Substitutions in a minibinder designed against UPF0122 protein DBY22_03915

The target is UPF0122 protein DBY22_03915 from Bacillota.

Target sequence: MENSRFTRSMLLDFYGELLTDKQRECFDLHYNEDLSLAEIAEQLGVSRQGVWDNIRRAETAMEDIEAKTGLLRRFEENRRELESLLTRLEALTGMTQGEAQDAARAAAEEVRAIIARG

Starting binder sequence: RRRRRDESPEERELRRLFRRRRDYRRYRRYKYIVRVVDEDGFDDPELLRFVRRNRRKIREYRRRHR

Modelled complex:
């Protein structure tokens, strides 16, 4: 699984309900708000070790479920396919005129709306 | 640090808008999770508890937005 901040934020977006309130808060503050372990510890009134333990347990829990379900992987694959389709439709609008162009634009707008819904 | 009742009407409205967008995005995620797990037919107890929590969140969102 990718170790980017984006991937970590997406894991939280999908699997946040798997976590305790403290795990979710520590993970969110670290990966979405960019706080250091020391800053989180000060803000929450817990030790840095406690913050680290909450984050590590959150990662493990979310990664274990993702390995079973592939919910994030499937979502990202579908999004990439829709984005590729949108790119093709936009190219088609540039290659056509009249009714064909109008149809391509309408299709692009439909795909764009599907992507925006997330 | 500025207290909440000292914030401008514009700041308060922006905060409400961001919260609404976040809540709706999360609602879509809950629905997606429940749909995919139902389609695949998982029987893992931990996964089923996770799905139950997501179903509860769907109901809570719908109640607040009746």
């Amino acid at each position: 699984m990718e170790n980017s901040r984006f991937t970590r934020s997406m894991l939280l977006d999908f699997y946040g309900e798997l976590l305790t309130d403290k795990q979710r808060e520590c993970f969110d503050l670290h990966y979405n708000e960019d706080l250091s372990l020391a800053e989180i510890a000060e803000q929450l009134g817990v030790s840095r070790q406690g913050v680290w333990d909450n984050i590590r347990r959150a990662e493990t829990a979310m990664e274990d479920i993702e390995a079973k379900t592939g919910l994030l992987r499937r979502f990202e694959e579908n999004r990439r396919e829709l984005e590729s389709l949108l790119t093709r439709l936009e190219a088609l609008t540039g290659m056509t005129q009249g009714e064909a162009q109008d149809a391509a634009r309408a299709a692009a707008e439909e795909v764009r709306a599907i992507i925006a819904r997330g | 640090r500025r207290r909440r009742r000292d914030e401008s009407p514009e700041e308060r409205e922006l905060r409400r808008l961001f919260r609404r967008r976040r809540d709706y995005r999360r609602y879509r995620r809950y629905k997606y999770i429940v749909r995919v797990v139902d389609e695949d037919g998982f029987d893992d107890p931990e996964l089923l508890r996770f799905v139950r929590r997501n179903r509860r969140k769907i109901r809570e969102y719908r109640r607040r937005h009746r």

All structures and effects on binding described here are computed predictions, and none is a laboratory measurement.

Variant 1 introduces p.Tyr32Phe, p.Asp40Leu and p.Asn54Leu into the starting binder, and the modelled interface improves. In the binder's first helix, Tyr32 lies against target Phe14, Leu71 and Phe75 and hydrogen-bonds to the backbone of the latter two. Phe32 loses those bonds but keeps a ring against Phe14 and Phe75 and reaches target Arg74, suggesting that this greasy patch does not require a hydroxyl. Leu40 gives up a salt bridge to Arg74, while Leu54, in the second helix, rests more fully on target Glu17 than asparagine does. Binder Arg26 also gains a salt bridge to target Asp13. The benefit belongs to the set, which is carried forward as the incumbent, the best design so far.

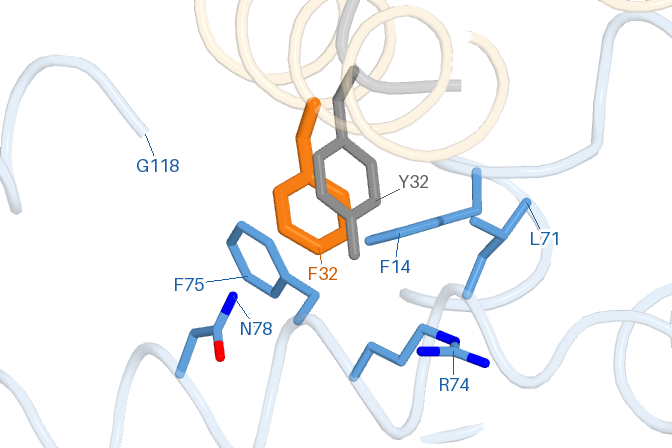
Binder p.Tyr32Phe beside target Phe14, Leu71, Arg74 and Phe75, with the old side chain gray, the new one orange and target residues blue. Only one of the repeated predictions is pictured each time, with dashes for its possible hydrogen bonds; some don't hold up in repeat predictions, and the text doesn't count them.

Variant 2 adds p.Val36Ser, p.Phe50Leu and p.Arg53Lys and scores above the incumbent, replacing it. Leu50 covers target Tyr15, Glu17 and Leu18 as phenylalanine does, and Lys53 preserves the hydrogen bond to the Glu17 backbone. Ser36 only grazes target Leu71, against which valine rests. These contacts do not explain the gain, although elsewhere binder Tyr24 now meets target Arg117 and binder Arg29 reaches target Met10.

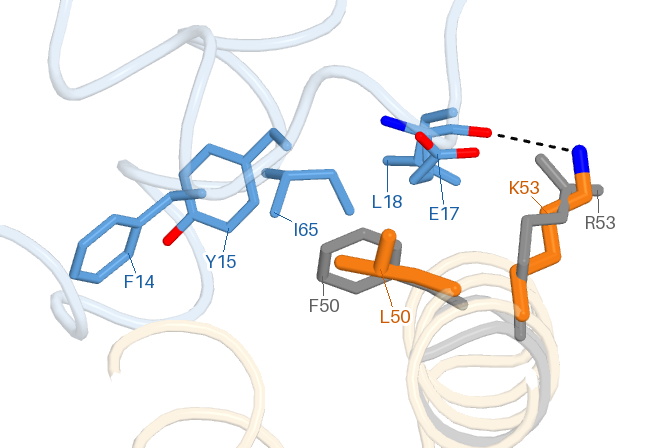
Binder p.Phe50Leu and p.Arg53Lys near target Tyr15, Glu17 and Leu18.

In variant 3, p.Tyr24Phe, p.Leu47Lys and p.Leu50Glu are predicted to weaken binding severely, and they are discarded. The model cannot place this binder reliably, so its new contacts are unknown. In the incumbent's second helix, Leu47 lies on target Thr69 and Leu50 on target Tyr15, Glu17 and Leu18. Burying charges there is plausibly costly, especially a carboxylate beside Glu17.

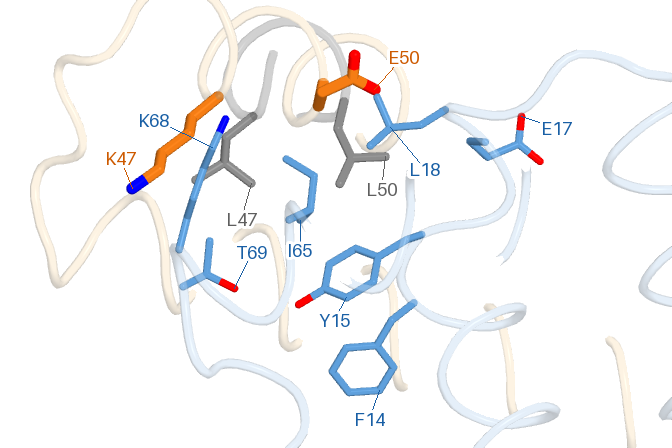
Binder p.Leu50Glu and p.Leu47Lys laid onto the incumbent's pose, near target Tyr15, Glu17, Leu18 and Thr69.

Variant 4, with p.Arg29Glu, p.Asp44Glu and p.Leu47Arg, falls far below the incumbent and yields no dependable complex. Binder Arg29 normally stretches across target Met10, Phe14 and Phe75 and pairs with Asp13, so glutamate could turn attraction into repulsion. The substitution at loop position 44 retains the charge that pairs with target Lys68 and seems milder, whereas position 47 again receives a charge in place of leucine.

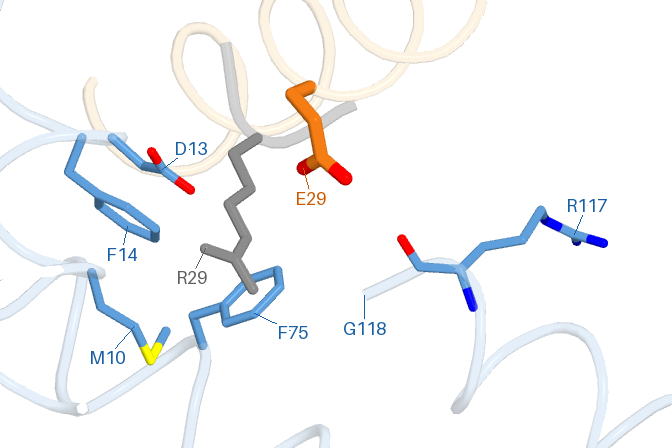
Binder p.Arg29Glu laid onto the incumbent's pose, near target Met10, Asp13, Phe14 and Phe75.

Variant 5 combines p.Tyr24Ile, p.Arg49Tyr and p.Leu50Phe. It scores about level with the incumbent, which stays. Ile24 loses the contact with target Arg117, and Tyr49 loses a marginal one with target Leu18. Phe50 covers the same target residues as leucine, so this site appears to accept either hydrophobic side chain. Binder Arg29 also loses its salt bridge to target Asp13, without evident net cost.

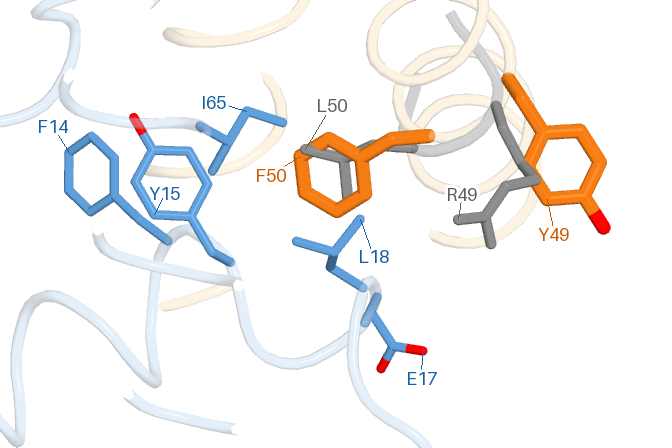
Binder p.Leu50Phe and p.Arg49Tyr near target Tyr15, Glu17 and Leu18.

With p.Arg25Ile, p.Arg26Tyr and p.Lys53Asn in variant 6, the modelled interface deteriorates sharply, and the set is dropped. No trustworthy arrangement emerges. In the incumbent, both arginines form salt bridges with target Asp13, and Lys53 reaches the backbone of target Glu17. Withdrawing this much positive charge from an acidic surface is a likely cause.

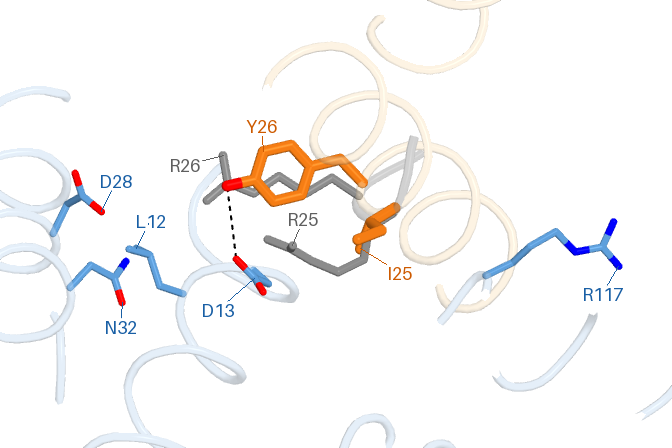
Binder p.Arg26Tyr and p.Arg25Ile, with target Leu12, Asp13, Asp28 and Arg117.

The substitutions of variant 7, p.Tyr30His, p.Phe32Tyr and p.Ile33Met, are expected to hurt greatly and are not kept. The binder's position becomes uncertain. Incumbent Tyr30 only skims target Asp13 and Glu17, but Phe32 and Ile33 both lie on target Phe14, where an added hydroxyl and a longer, flexible chain may fit poorly together. Tyrosine at 32 does dock in the starting binder, so it is not prohibitive in itself.

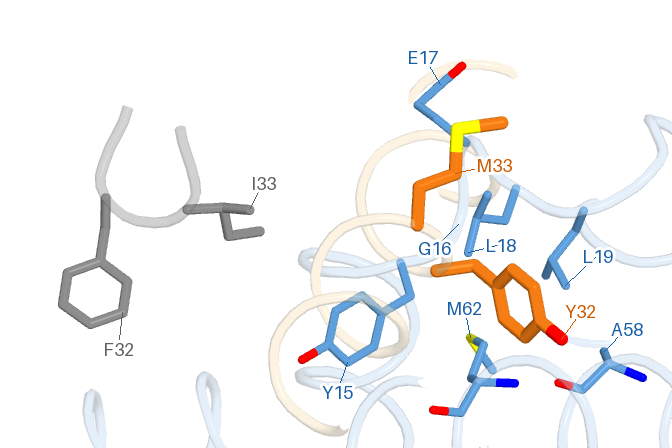
Binder p.Phe32Tyr and p.Ile33Met laid onto the incumbent's pose, with target Tyr15, Glu17, Leu18 and Met62.

Variant 8 carries p.Arg1Met, p.Tyr24Glu and p.Glu46Leu and leaves predicted binding essentially unchanged, so the incumbent stands. Met1 brushes target Leu29 and Glu33, and Glu24 lets go of target Arg117. Leu46, early in the second helix, keeps glutamate's contacts with target Leu18 and Ile65 but cannot pair with target Lys68, which also loses its bridge to binder Asp44. Nonpolar contact may compensate for the lost charge pairs.

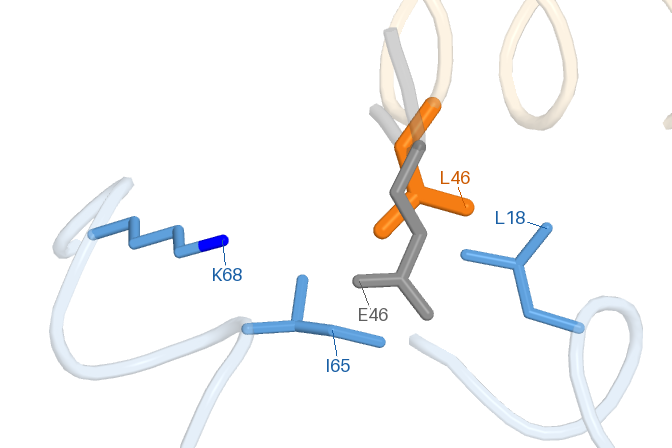
Binder p.Glu46Leu beside target Leu18, Ile65 and Lys68.

Variant 9 makes p.Ile33Leu, p.Val37Leu and p.Lys57Ser, scores below the incumbent and is set aside. Both new leucines lean on target Leu71, with Leu33 still touching target Phe14. The short Ser57, however, scarcely reaches target Glu17, where lysine offers a long chain and an opposite charge. Binder Leu50 also slips off Glu17, and Phe32 off target Arg74. The added contact at Leu71 apparently does not offset these losses.

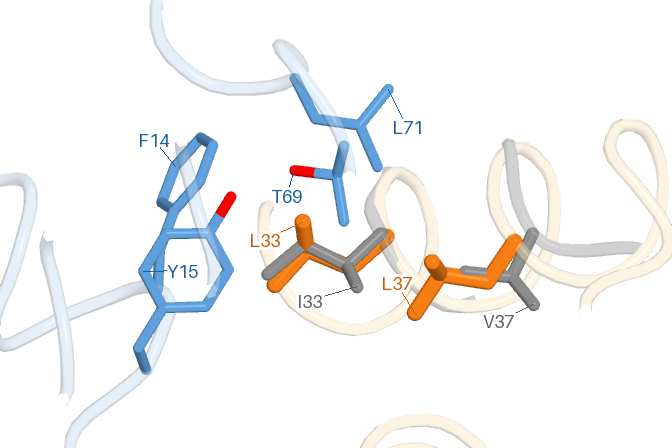
Binder p.Ile33Leu and p.Val37Leu near target Phe14 and Leu71.

In variant 10, p.Leu40Val, p.Phe42His and p.Asp44Val cause a large deterioration of the modelled interface and are rejected. The binder shifts, and none of the new residues holds a lasting contact. Leu40's light touch on target Arg74, Phe42's seat on target Thr69 and Asp44's salt bridge to target Lys68 all disappear. The loop between the binder's helices may therefore help fix its position. Because variant 8 tolerates losing that salt bridge, the bridge alone is an unlikely explanation.

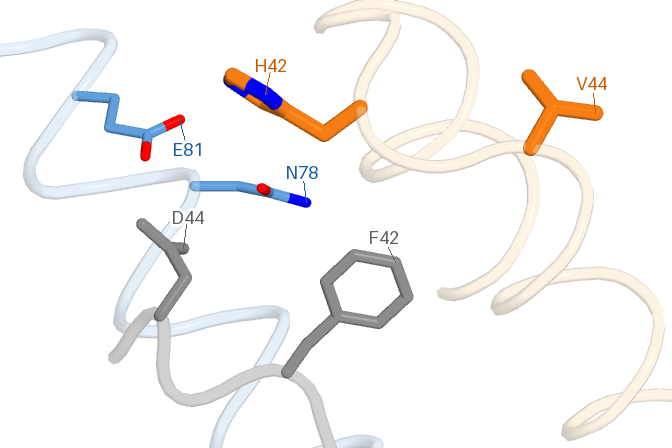
Binder p.Phe42His and p.Asp44Val with the old binder laid onto the new pose, showing target Asn78 and Glu81.

Variant 11 brings p.Tyr30His, p.Ile33Phe and p.Leu54Asp. Predicted binding is much weaker, and the incumbent is retained. His30 remains peripheral, as tyrosine is. The bulky Phe33 leaves target Phe14 for Tyr15 and Leu71, while Asp54 replaces leucine's contact on target Glu17 with a glancing approach by a like charge. Binder Leu50 also loses target Leu18. Crowding at 33 and repulsion at 54 are both reasonable suspects.

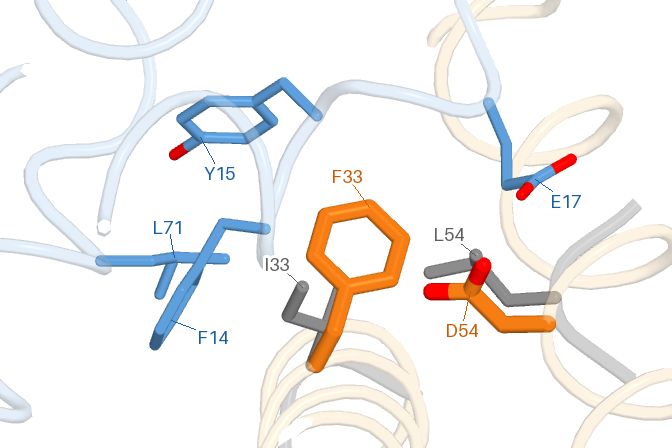
Binder p.Ile33Phe and p.Leu54Asp near target Phe14, Tyr15, Glu17 and Leu71.

For variant 12, p.Arg19Ala, p.Tyr30Ala and p.Glu46Leu are expected neither to help nor to hurt appreciably, and they are not adopted. Binder position 19 has no stable target contact before or after, and Ala30 forfeits only faint contacts with target Asp13 and Glu17, suggesting that the ring is dispensable. Leu46 again keeps target Leu18 and Ile65 while losing the bridge to Lys68.

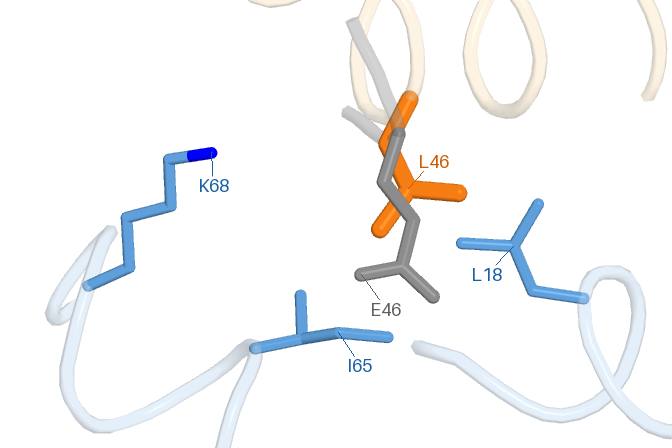
Binder p.Glu46Leu with target Leu18, Ile65 and Lys68.

Variant 13, bearing p.Arg26Trp, p.Phe32Tyr and p.Ile33Tyr, scores far below the incumbent and is discarded. The model finds no convincing placement. Tryptophan cannot reproduce Arg26's salt bridge with target Asp13, and adjacent tyrosines bring extra bulk and polarity to the patch around target Phe14. This fits limited room at binder position 33, without proving it.

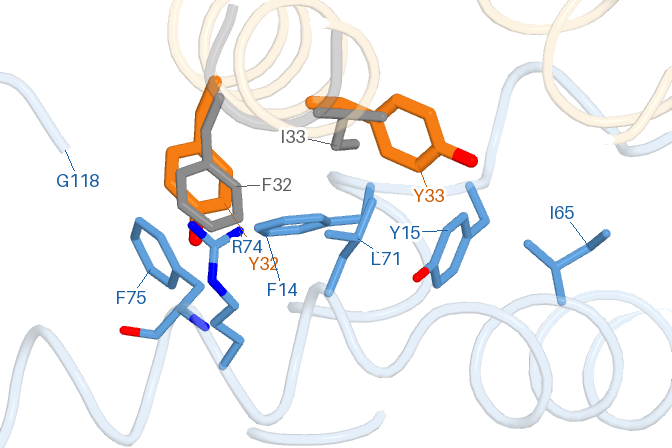
Binder p.Phe32Tyr and p.Ile33Tyr near target Phe14, Tyr15, Leu71 and Phe75.

Variant 14 introduces p.Arg28Asp, p.Tyr30Asp and p.Leu40Met, which are expected to hurt substantially and go no further. The predicted complex is too uncertain to assign contacts. Incumbent Arg28 lies against target Arg117 despite their like charges, so aspartate might seem attractive there. However, Asp30 would put a negative charge near target Asp13 and Glu17, a liability that the tolerated alanine lacks. The effect of Met40, at the position beside target Arg74, cannot be separated.

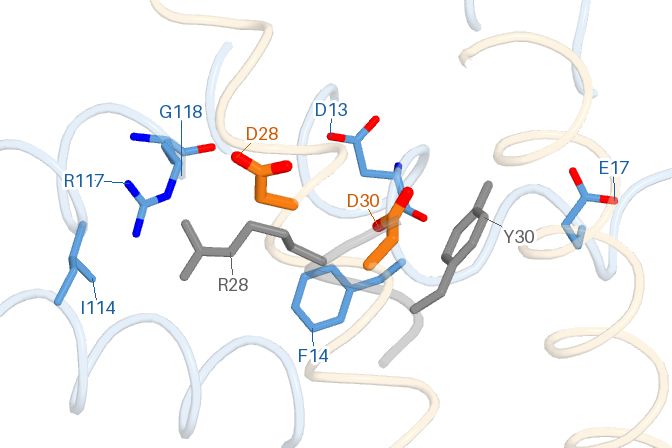
Binder p.Arg28Asp and p.Tyr30Asp laid onto the incumbent's pose, near target Asp13, Glu17 and Arg117.

In variant 15, p.Arg26Lys, p.Ile33Val and p.Arg62Glu are predicted to strengthen binding, and this becomes the incumbent. Val33 keeps the contact with target Phe14 using a smaller branched side chain, and nearby binder Ser36 settles onto target Leu71, perhaps reflecting a closer fit. Lys26 stays positive but loses the salt bridge to target Asp13, and position 62 remains away from the interface. The contacts do not reveal which substitution is responsible.

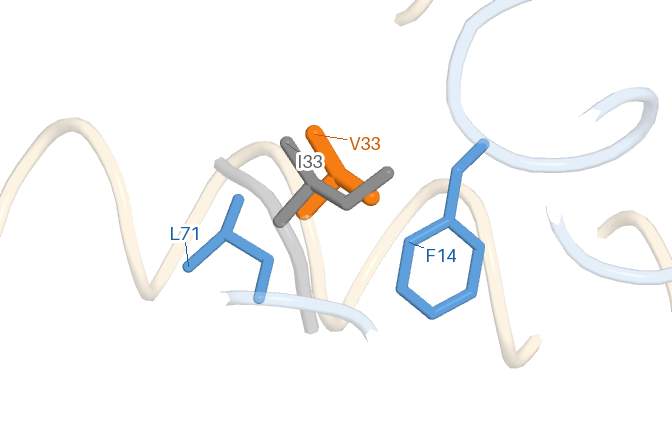
Binder p.Ile33Val beside target Phe14 and Leu71.

With p.Tyr24Ala, p.Arg29Tyr and p.Phe32Tyr, variant 16 scores below this new incumbent and is not kept. Ala24 no longer reaches target Arg117. Tyr29 still lies on target Asp13, Phe14 and Phe75 but lacks arginine's salt bridge and its reach to Met10. Tyr32 regains the backbone hydrogen bonds to target Leu71 and Phe75 while losing Arg74. Since other replacements of Tyr24 are tolerated, positions 29 and 32 are the likelier sources of the decline.

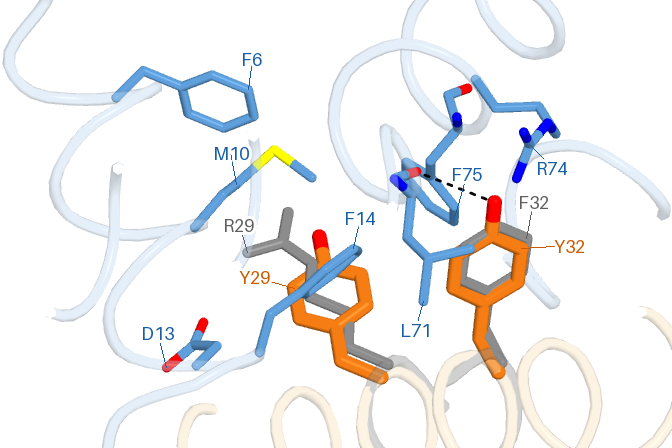
Binder p.Phe32Tyr and p.Arg29Tyr near target Met10, Asp13, Phe14, Leu71 and Phe75.

The best design overall is variant 15, which accumulates the substitutions of variants 1, 2 and 15. It scores far above the starting binder, and its interface is predicted with confidence.

Final binder sequence: RRRRRDESPEERELRRLFRRRRDYRKYRRYKFVVRSVDELGFDDPELLRLVRKLRRKIREYERRHR

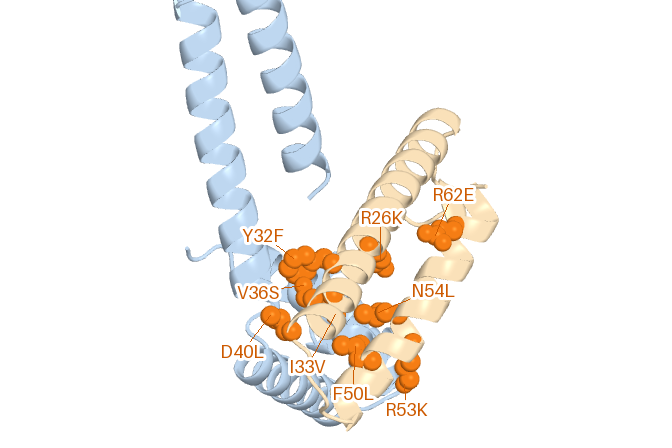
The final complex, with the target pale blue, the binder pale orange and side chains that differ from the start as orange spheres.

The predictions favor a binder with a close-fitting hydrophobic center flanked by complementary charges, although no substitution is tested alone. Against target Phe14, Leu71 and Phe75, they favor phenylalanine at binder position 32 and a compact branched residue, such as valine, at 33. Leucine or phenylalanine at 50 suits target Tyr15 and Leu18, while Phe42 and Leu47 cover target Thr69. Target Asp13 is served by binder Arg25 and Arg29, and target Glu17 by Lys53, Leu54 and Lys57. Binder Asp44 and Glu46 pair with target Lys68, though leucine is accepted at 46, and positions 1, 19, 24 and 49 appear permissive. The predictions disfavor sets that put charges at 47 or 50, larger residues at 33 or acidic residues near target Asp13 and Glu17, as well as those that strip the arginines facing Asp13 or remodel the loop at 42 and 44.